# Minibinder design against an HTH marR-type domain-containing protein

The target is an HTH marR-type domain-containing protein from Alphaproteobacteria.

Target sequence: MSETIGFLLNDTARLFRRSFNARTRDSGITALQWRLISYLKRHEGIRQGPLAELIEVEPITLSRMVDRLVEAELVERRADPADRRAWQLYLTPRASEQLNGMRPIADALTAEAVEGLSAAEIDQLTNLVERVRANLSRRICPKEKETA

Starting binder: SAREREYALVDYLDDEIAESLKIYFDARARLRELERTGTGSEAEKERLRAAMAEARARLDELRAIVRRLIRESDNEEFVMRLMEVRSNFGMLNQ

Here is the predicted structure of the unmutated complex.
């Protein structure tokens, strides 16, 4: 029973990503660029190692992806003041602008995905998924020090 | 075109992996239920174990294919999509 909901959550996420990739194919912006930029927006200052782990790719592969994004002026590396050999990754203003330009595509995908659900059903689904997300976040990312 | 064939290959691999994962987890869930309740014949349990093993072998094969394509391709978009597909193998660590 618990395995069914876990699979469904993962497979739904897979189908969201697949559908988004199909809709952005002709945008001139690669799926790599969108995904990495989106993660960096939420995790600016992250080092490449932790970012590779976050998006589940090999470090060498991530390094190549970041190099391409730096060449495209979408990402910049800044030296970590605590460790000269470590680089922290930040978005450029150009990346932020391009990410915002893709919002209508994401909105249209979401609307299609919930087609046929009532407003009450969407609210309920949202609340339930948020509770699951919060449970997982507490165990993986111990940011229990949240203060008001 | 070659680009169109690459997109089709990504979609094919994505679907094959998702299907094999579904087969694996459906069989595992069913087997665990039978073992927990003490029900089902030994023949049914053995069929479920065989289905899991077959699905796992297919997943191993697909993982190797994805890994090779990522290593060999110079197409950034193709590689990134393959990495998304590869991330689905993480479910096997559950």
């Amino acid at each position: 029973m618990s395995e069914t909901i876990g699979f469904l959550l993962n497979d739904t996420a897979r189908l969201f990503r697949r559908s988004f990739n199909a809709r952005t194919r002709d945008s001139g912006i690669t799926a790599l660029q969108w995904r990495l930029i989106s993660y960096l927006k939420r995790h600016e200052g992250i080092r490449q190692g932790p970012l590779a782990e976050l998006i589940e790719v090999e470090p060498i592969t991530l390094s190549r992806m970041v190099d391409r994004l730096v060449e495209a002026e979408l990402v910049e590396r800044r030296a970590d003041p605590a460790d000269r050999r470590a680089w922290q990754l930040y978005l450029t203003p150009r990346a932020s602008e391009q990410l915002n330009g893709m919002r209508p595509i994401a909105d249209a995908l979401t609307a299609e995905a919930v087609e046929g659900l009532s407003a009450a059903e969407i609210d309920q689904l949202t609340n339930l998924v948020e509770r699951v997300r919060a449970n997982l976040s507490r165990r993986i990312c111990p940011k229990e020090k949240e203060t008001a | 075109s070659a680009r169109e064939r690459e997109y089709a290959l990504v979609d094919y691999l994505d679907d094959e992996i998702a299907e094999s994962l579904k087969i694996y987890f459906d069989a595992r869930a069913r087997l665990r239920e039978l073992e927990r309740t003490g029900t089902g014949s030994e023949a049914e349990k053995e069929r479920l174990r065989a289905a899991m093993a077959e699905a796992r072998a297919r997943l191993d094969e697909l993982r190797a294919i994805v890994r090779r394509l990522i290593r060999e391709s110079d197409n950034e978009e193709f590689v990134m999509r393959l990495m998304e597909v590869r991330s689905n193998f993480g479910m096997l660590n559950q």

All structures and outcomes here are computed predictions, and none has been checked by experiment.

Variant 1. R81Y replaces an arginine in binder helix 3 that rests against target Asn21. The variant outperforms the starting binder in silico and becomes the working design. Tyr81 keeps that contact and also reaches target Thr30, so the ring probably covers this polar patch more fully.

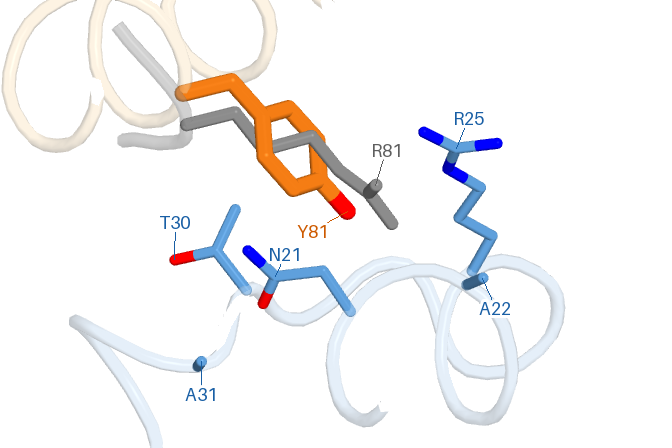
R81Y, with the old side chain in gray, the new one in orange and target residues, including Asn21 and Thr30, in blue. In every panel, a dashed line is a polar contact in that particular model; some don't hold up in repeat predictions, and the text doesn't count them.

Variant 2. M91R changes a helix 3 methionine that lies against target Phe7 and Asn10. Predicted affinity is lower, and Met91 stays. Arginine touches Asn10 but loses Phe7, whose ring likely prefers a nonpolar neighbour.

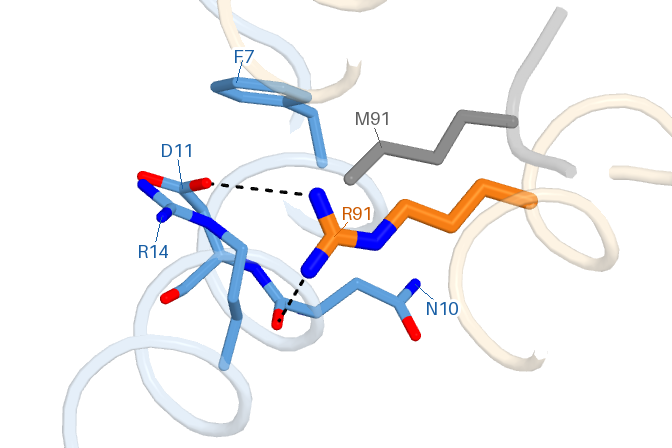
M91R beside target Phe7, Asn10, Asp11 and Arg14.

Variant 3. E84L replaces a helix 3 glutamate that hydrogen-bonds to target Asn21. It underperforms in silico and is dropped. Leucine meets target Arg35 instead, which apparently does not make up for the lost hydrogen bond.

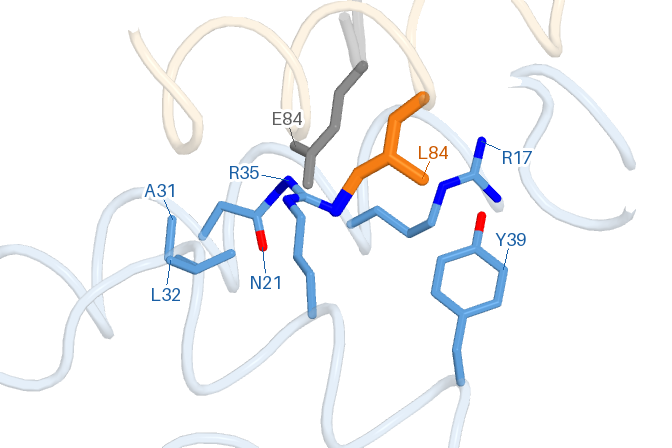
E84L among target Arg17, Asn21, Leu32 and Arg35.

Variant 4. A18G and L21K in helix 1 accompany E76Q and Y81K in helix 3. Beforehand, Ala18 touches target Arg14, Leu21 grazes target Phe7, Glu76 meets target Arg64 and pairs with Arg68, and Tyr81 covers target Asn21 and Thr30. Predicted affinity is far lower, so none is kept. The binder cannot be placed reliably, leaving no contacts to interpret. Added positive charge may suit this arginine-rich surface poorly.

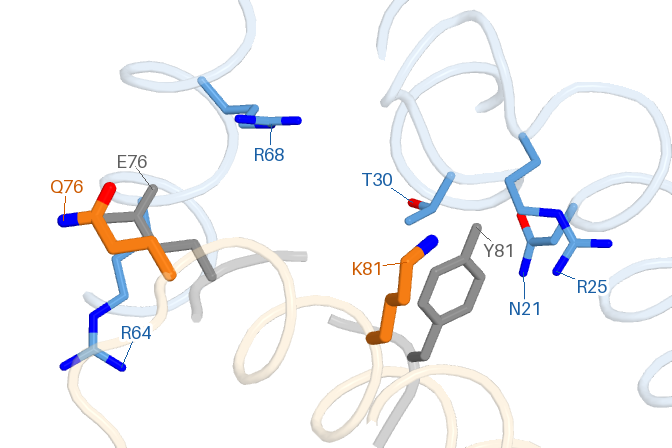
E76Q and Y81K with target Asn21, Thr30, Arg64 and Arg68.

Variant 5. A18G returns with E76N, removing the methyl group against target Arg14 and the glutamate that contacts target Arg64 and Arg68. The pair outperforms the working design in silico, and both mutations are carried forward. Gly18 only brushes target Phe7, Asp11 and Arg14, as Asn76 does target Arg68 and Glu71. The binder shifts, however: its Arg3 gains a hydrogen bond to the backbone of target Arg25, while its Asp14 gains a backbone hydrogen bond with target Arg14 and contact with Arg18. The smaller residues may together allow a better seating, worth more than the lost salt bridge.

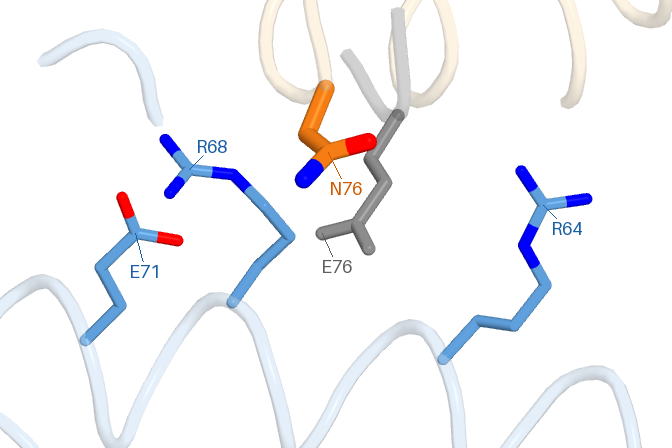
E76N near target Arg64, Arg68 and Glu71.

Variant 6. Y81H and M91L alter the tyrosine now lying against target Asn21, Gly28 and Thr30 and the methionine against target Phe7 and Asn10. This variant underperforms by a wide margin in silico and is discarded. No dependable binding pose emerges. Both replacements have less reach and may fall short of their patches, though their effects cannot be separated.

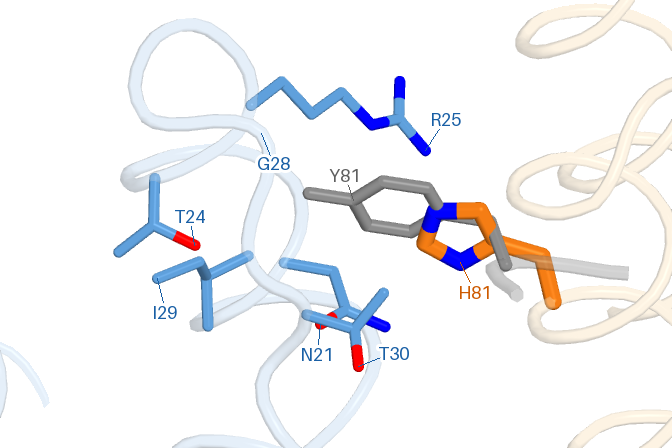
Y81H with target Asn21, Gly28 and Thr30.

Variant 7. K22R and A29M in helix 1 join E77V and M91F in helix 3. Lys22 rests on target Phe7, Ala29 skims target Glu3 and Thr4, Glu77 meets target Gly28, and Met91 touches target Phe7 and Asn10. The result is much lower predicted affinity, and the working design stands. Each new residue keeps the same partners, with Met29 making fuller contact, so the local contacts do not explain the drop. Elsewhere, binder Arg3 loses its bond to target Arg25, and binder Arg28 no longer packs against target Glu3.

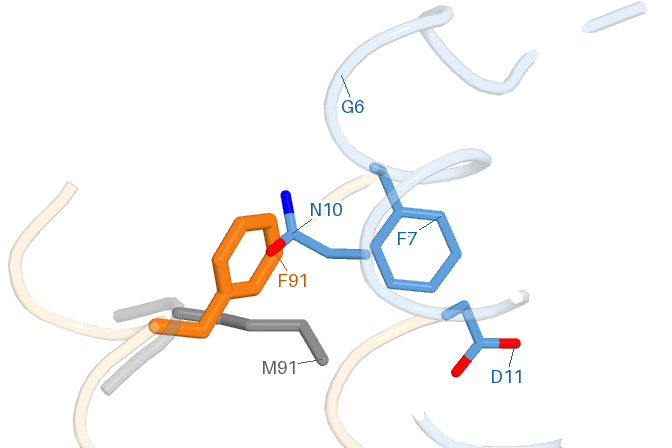
M91F beside target Gly6, Phe7, Asn10 and Asp11.

Variant 8. E84M replaces a glutamate that, in the shifted pose, hydrogen-bonds to target Asn21, Thr30 and the backbone of Ala31 and Leu32, while also leaning on Leu32. It underperforms heavily in silico and is rejected. Met84 lies against target Arg17 and makes none of those bonds. The carboxylate probably suits the backbone NH groups exposed at the start of a target helix, a role methionine cannot fill.

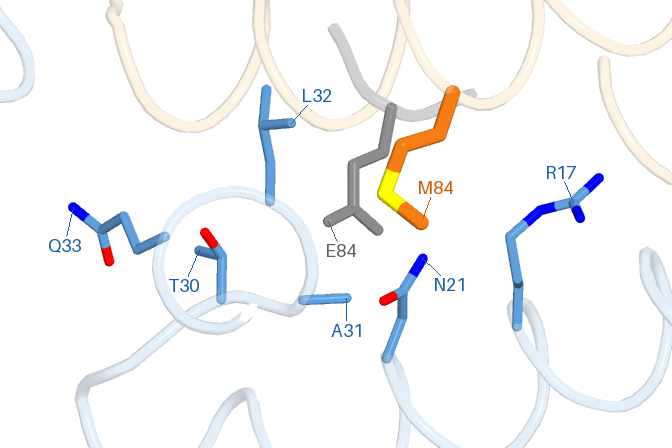
E84M among target Arg17, Asn21, Thr30, Ala31 and Leu32.

Variant 9. E77S and Y81H change two residues facing a target loop: Glu77 touches target Gly28, and Tyr81 spans target Asn21, Gly28 and Thr30. Predicted affinity is far lower, and neither is retained. Ser77 hydrogen-bonds to the Gly28 backbone, but His81 reaches only Thr30, and binder Glu84 loses its bond to target Ala31. As in variant 6, the smaller ring may cover too little, although Y81H is not isolated in either.

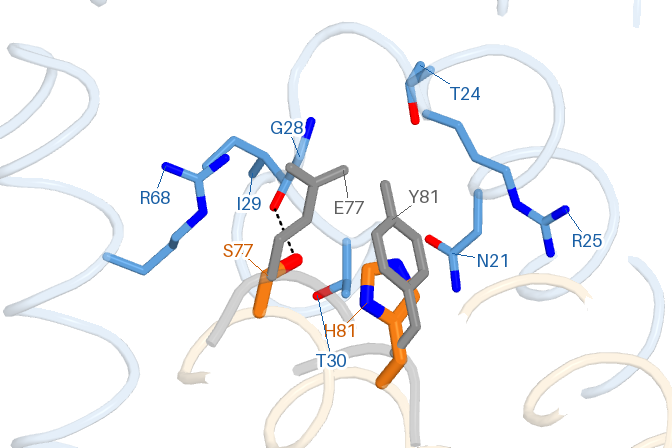
Y81H and E77S near target Asn21, Gly28 and Thr30.

Variant 10. R32I in helix 1 comes with E77H, E84D and S87A in helix 3. Binder Arg32 forms a salt bridge with target Glu3, Glu77 touches target Gly28, Glu84 bonds to target Asn21 and Thr30 through Leu32, and Ser87 grazes target Arg17. The combination underperforms in silico and is set aside. Ile32 lacks the salt bridge, His77 moves to target Thr30, and Ala87 still grazes Arg17. Asp84 keeps Asn21 and pairs with target Arg17 and Arg35, but leaves Thr30 through Leu32. Aspartate may be too short for that site, though the other mutations could contribute.

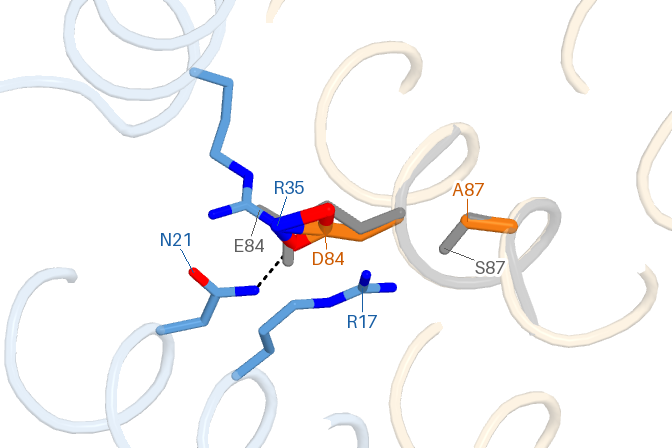
E84D and S87A with target Arg17, Asn21 and Arg35, the old binder laid onto the new pose.

Variant 11. R3K and D14E in helix 1 are combined with E77D and M91R. Arg3 bonds to the backbone of target Arg25, Asp14 pairs with target Arg14 and Arg18, Glu77 meets target Gly28, and Met91 rests on target Phe7 and Asn10. Predicted affinity comes out lower, so the working design is unchanged. Lys3 has no lasting contact, Glu14 keeps a salt bridge only to Arg14, and Asp77 moves to target Thr30. Arg91 pairs with target Asp11 but again loses Phe7, and sits near the like charge of Arg14. These costs, plus binder Glu84's lost bonds to the target backbone, plausibly outweigh the new salt bridge.

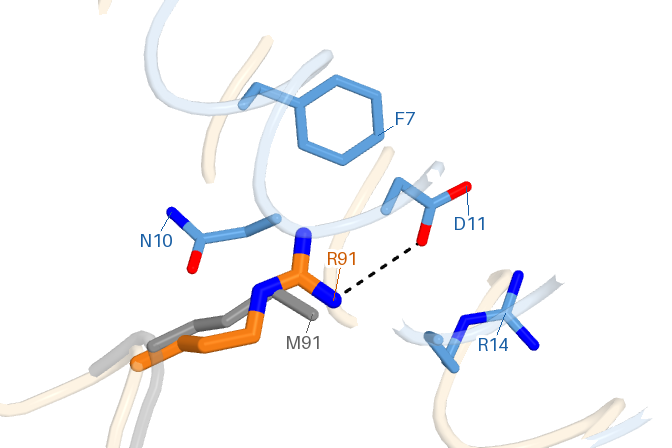
M91R with target Phe7, Asn10, Asp11 and Arg14, the old binder laid onto the new pose.

Variant 12. Y7H and D14N in helix 1 accompany R67E and I70F in helix 2. Tyr7 lies against target Arg25 and bonds to its backbone, Asp14 pairs with target Arg14 and Arg18, Arg67 has no stable target partner, and Ile70 brushes target Arg64. Predicted affinity is higher, and all four enter the working design. His7 touches and hydrogen-bonds to Arg25. Asn14 gives up the salt bridges but hydrogen-bonds to Arg14 and stays against both arginines. Phe70 settles against Arg64, while Glu67 remains off the interface. An aromatic face suits arginine and may help here, but no single mutation can be credited.

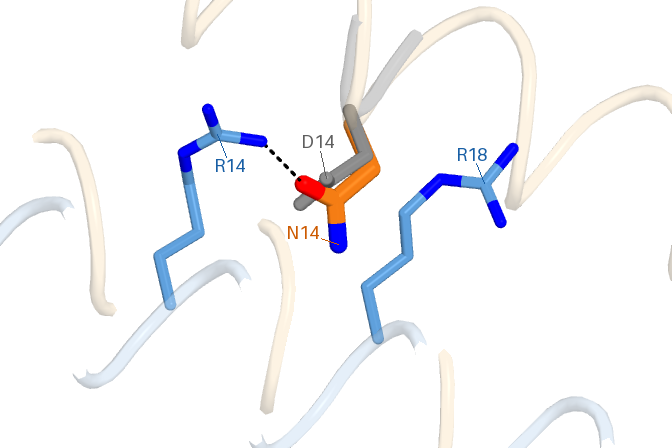
D14N beside target Arg14 and Arg18.

Variant 13. D15M replaces a helix 1 aspartate paired with target Arg18, and M80S shortens a helix 3 methionine nestled among target Gln33, Arg64, Met65 and Arg68. In silico, the variant underperforms and is not kept. Met15 hardly reaches Arg18, and Ser80 makes only a hydrogen bond to Gln33. New polar contacts elsewhere, including bonds to Arg64, seem unable to repay the lost packing and charge pairing.

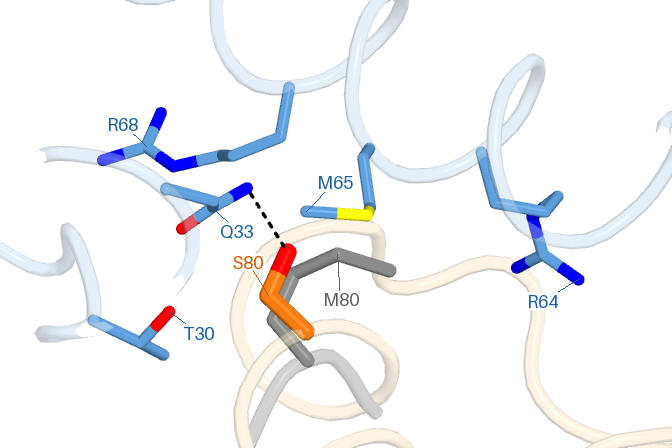
M80S among target Gln33, Arg64, Met65 and Arg68.

Variant 14. E84K reverses the charge of the residue bonded to target Asn21, Thr30 and the backbone of Ala31 and Leu32. Predicted affinity is much lower, and Glu84 stays. Modelling finds no reliable pose. Lysine's side chain cannot accept hydrogen bonds, and nearby target Arg17 probably repels it.

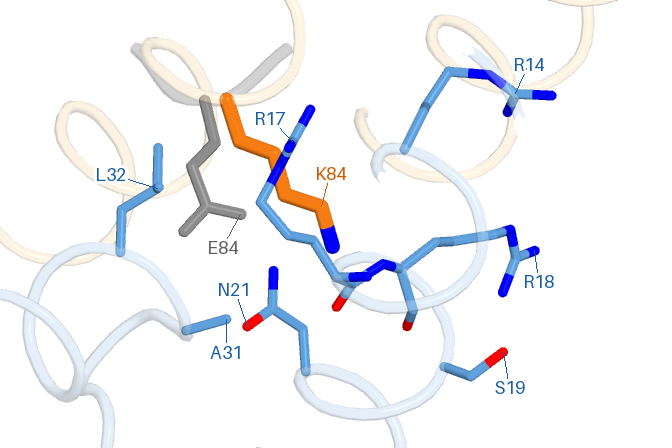
E84K near target Arg17, Asn21, Ala31 and Leu32, the variant laid onto the earlier design's pose.

Variant 15. D11K changes a binder helix 1 aspartate that touches target Arg18 and pairs with Arg25, while E84A removes the carboxylate bonded to target Asn21 and Thr30 through Leu32. Together they underperform severely in silico and are dropped. The binder's placement is too uncertain to assign contacts. Losing Glu84 could be enough, judging from variants 8 and 14, and a lysine facing arginines may add to the cost.

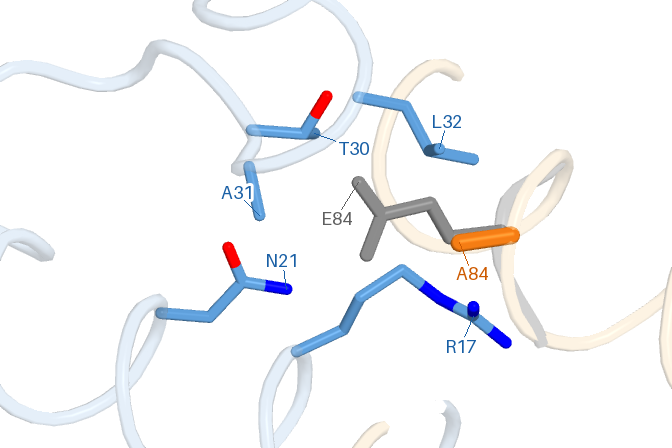
E84A near target Asn21, Thr30, Ala31 and Leu32, the variant laid onto the earlier design's pose.

Variant 16. E77L and N88S both lie in helix 3, where Glu77 touches target Gly28 and Asn88 rests on target Arg14 while hydrogen-bonding to Arg17. The pair gives far lower predicted affinity and is rejected. Leu77 only skims target Thr30 and Arg68, Ser88 scarcely meets Arg14 and Arg17, and binder Tyr81 loses Gly28. Looser contact at both sites is a likely cause, even though binder Ser87 picks up a bond to Arg17.

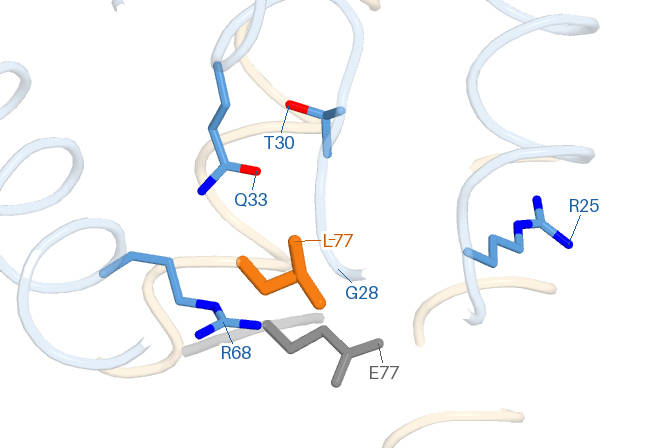
E77L with target Gly28, Thr30 and Arg68.

Variant 17. M80L puts a branched side chain where methionine contacts target Gln33, Arg64, Met65 and Arg68. Predicted affinity is essentially unchanged, and the working design keeps Met80. Leucine loses Gln33 but holds the others, suggesting that nonpolar bulk matters more here than methionine itself.

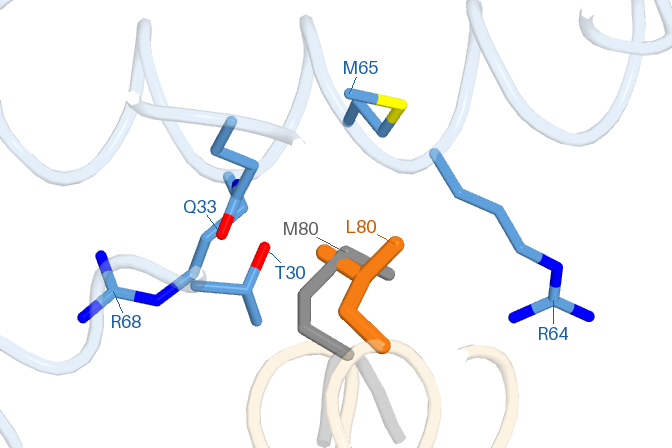
M80L among target Gln33, Arg64, Met65 and Arg68.

The best design overall is variant 12, whose predicted affinity is far higher than the starting binder's and whose interface is modelled with confidence. It carries Y7H, D14N, A18G, R67E, I70F, E76N and R81Y.

Final binder: SAREREHALVDYLNDEIGESLKIYFDARARLRELERTGTGSEAEKERLRAAMAEARARLDELRAIVERLFRESDNNEFVMYLMEVRSNFGMLNQ

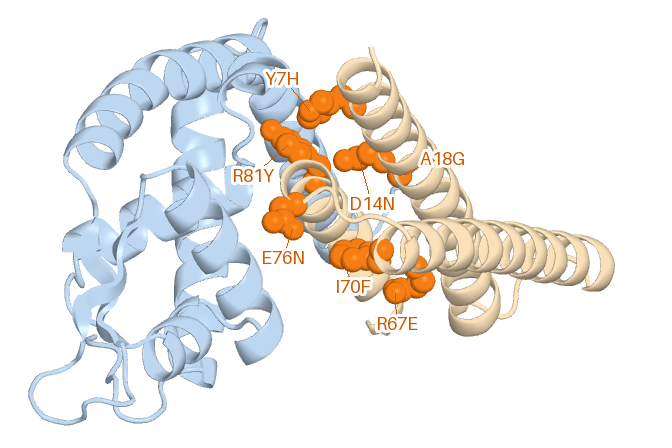
The final complex, with the target in pale blue, the binder in pale orange and side chains that differ from the start as orange spheres.

The predictions favor a binder that meets this arginine-rich surface mainly through helices 1 and 3. The clearest preference is glutamate at binder position 84, hydrogen-bonded to target Asn21, Thr30 and the backbone of Ala31 and Leu32. Single mutations also support tyrosine at 81 over target Asn21 and Thr30, methionine at 91 against target Phe7, and either methionine or leucine at 80 beside target Met65.

Less certainly, because the evidence comes from combined mutations, the predictions favor Gly18 with Asn76, and His7, Asn14 and Phe70 against the target's arginines. They also favor keeping binder Arg3, Asp11, Asp15, Glu77 and Asn88. They disfavor new positive charges facing the target, nonpolar or shorter side chains at 84, and combinations that shrink Met80 to serine or Tyr81 to histidine. Salt bridges alone are a poor guide: two of the variants with higher predicted affinity give some up, while gaining hydrogen bonds and packing.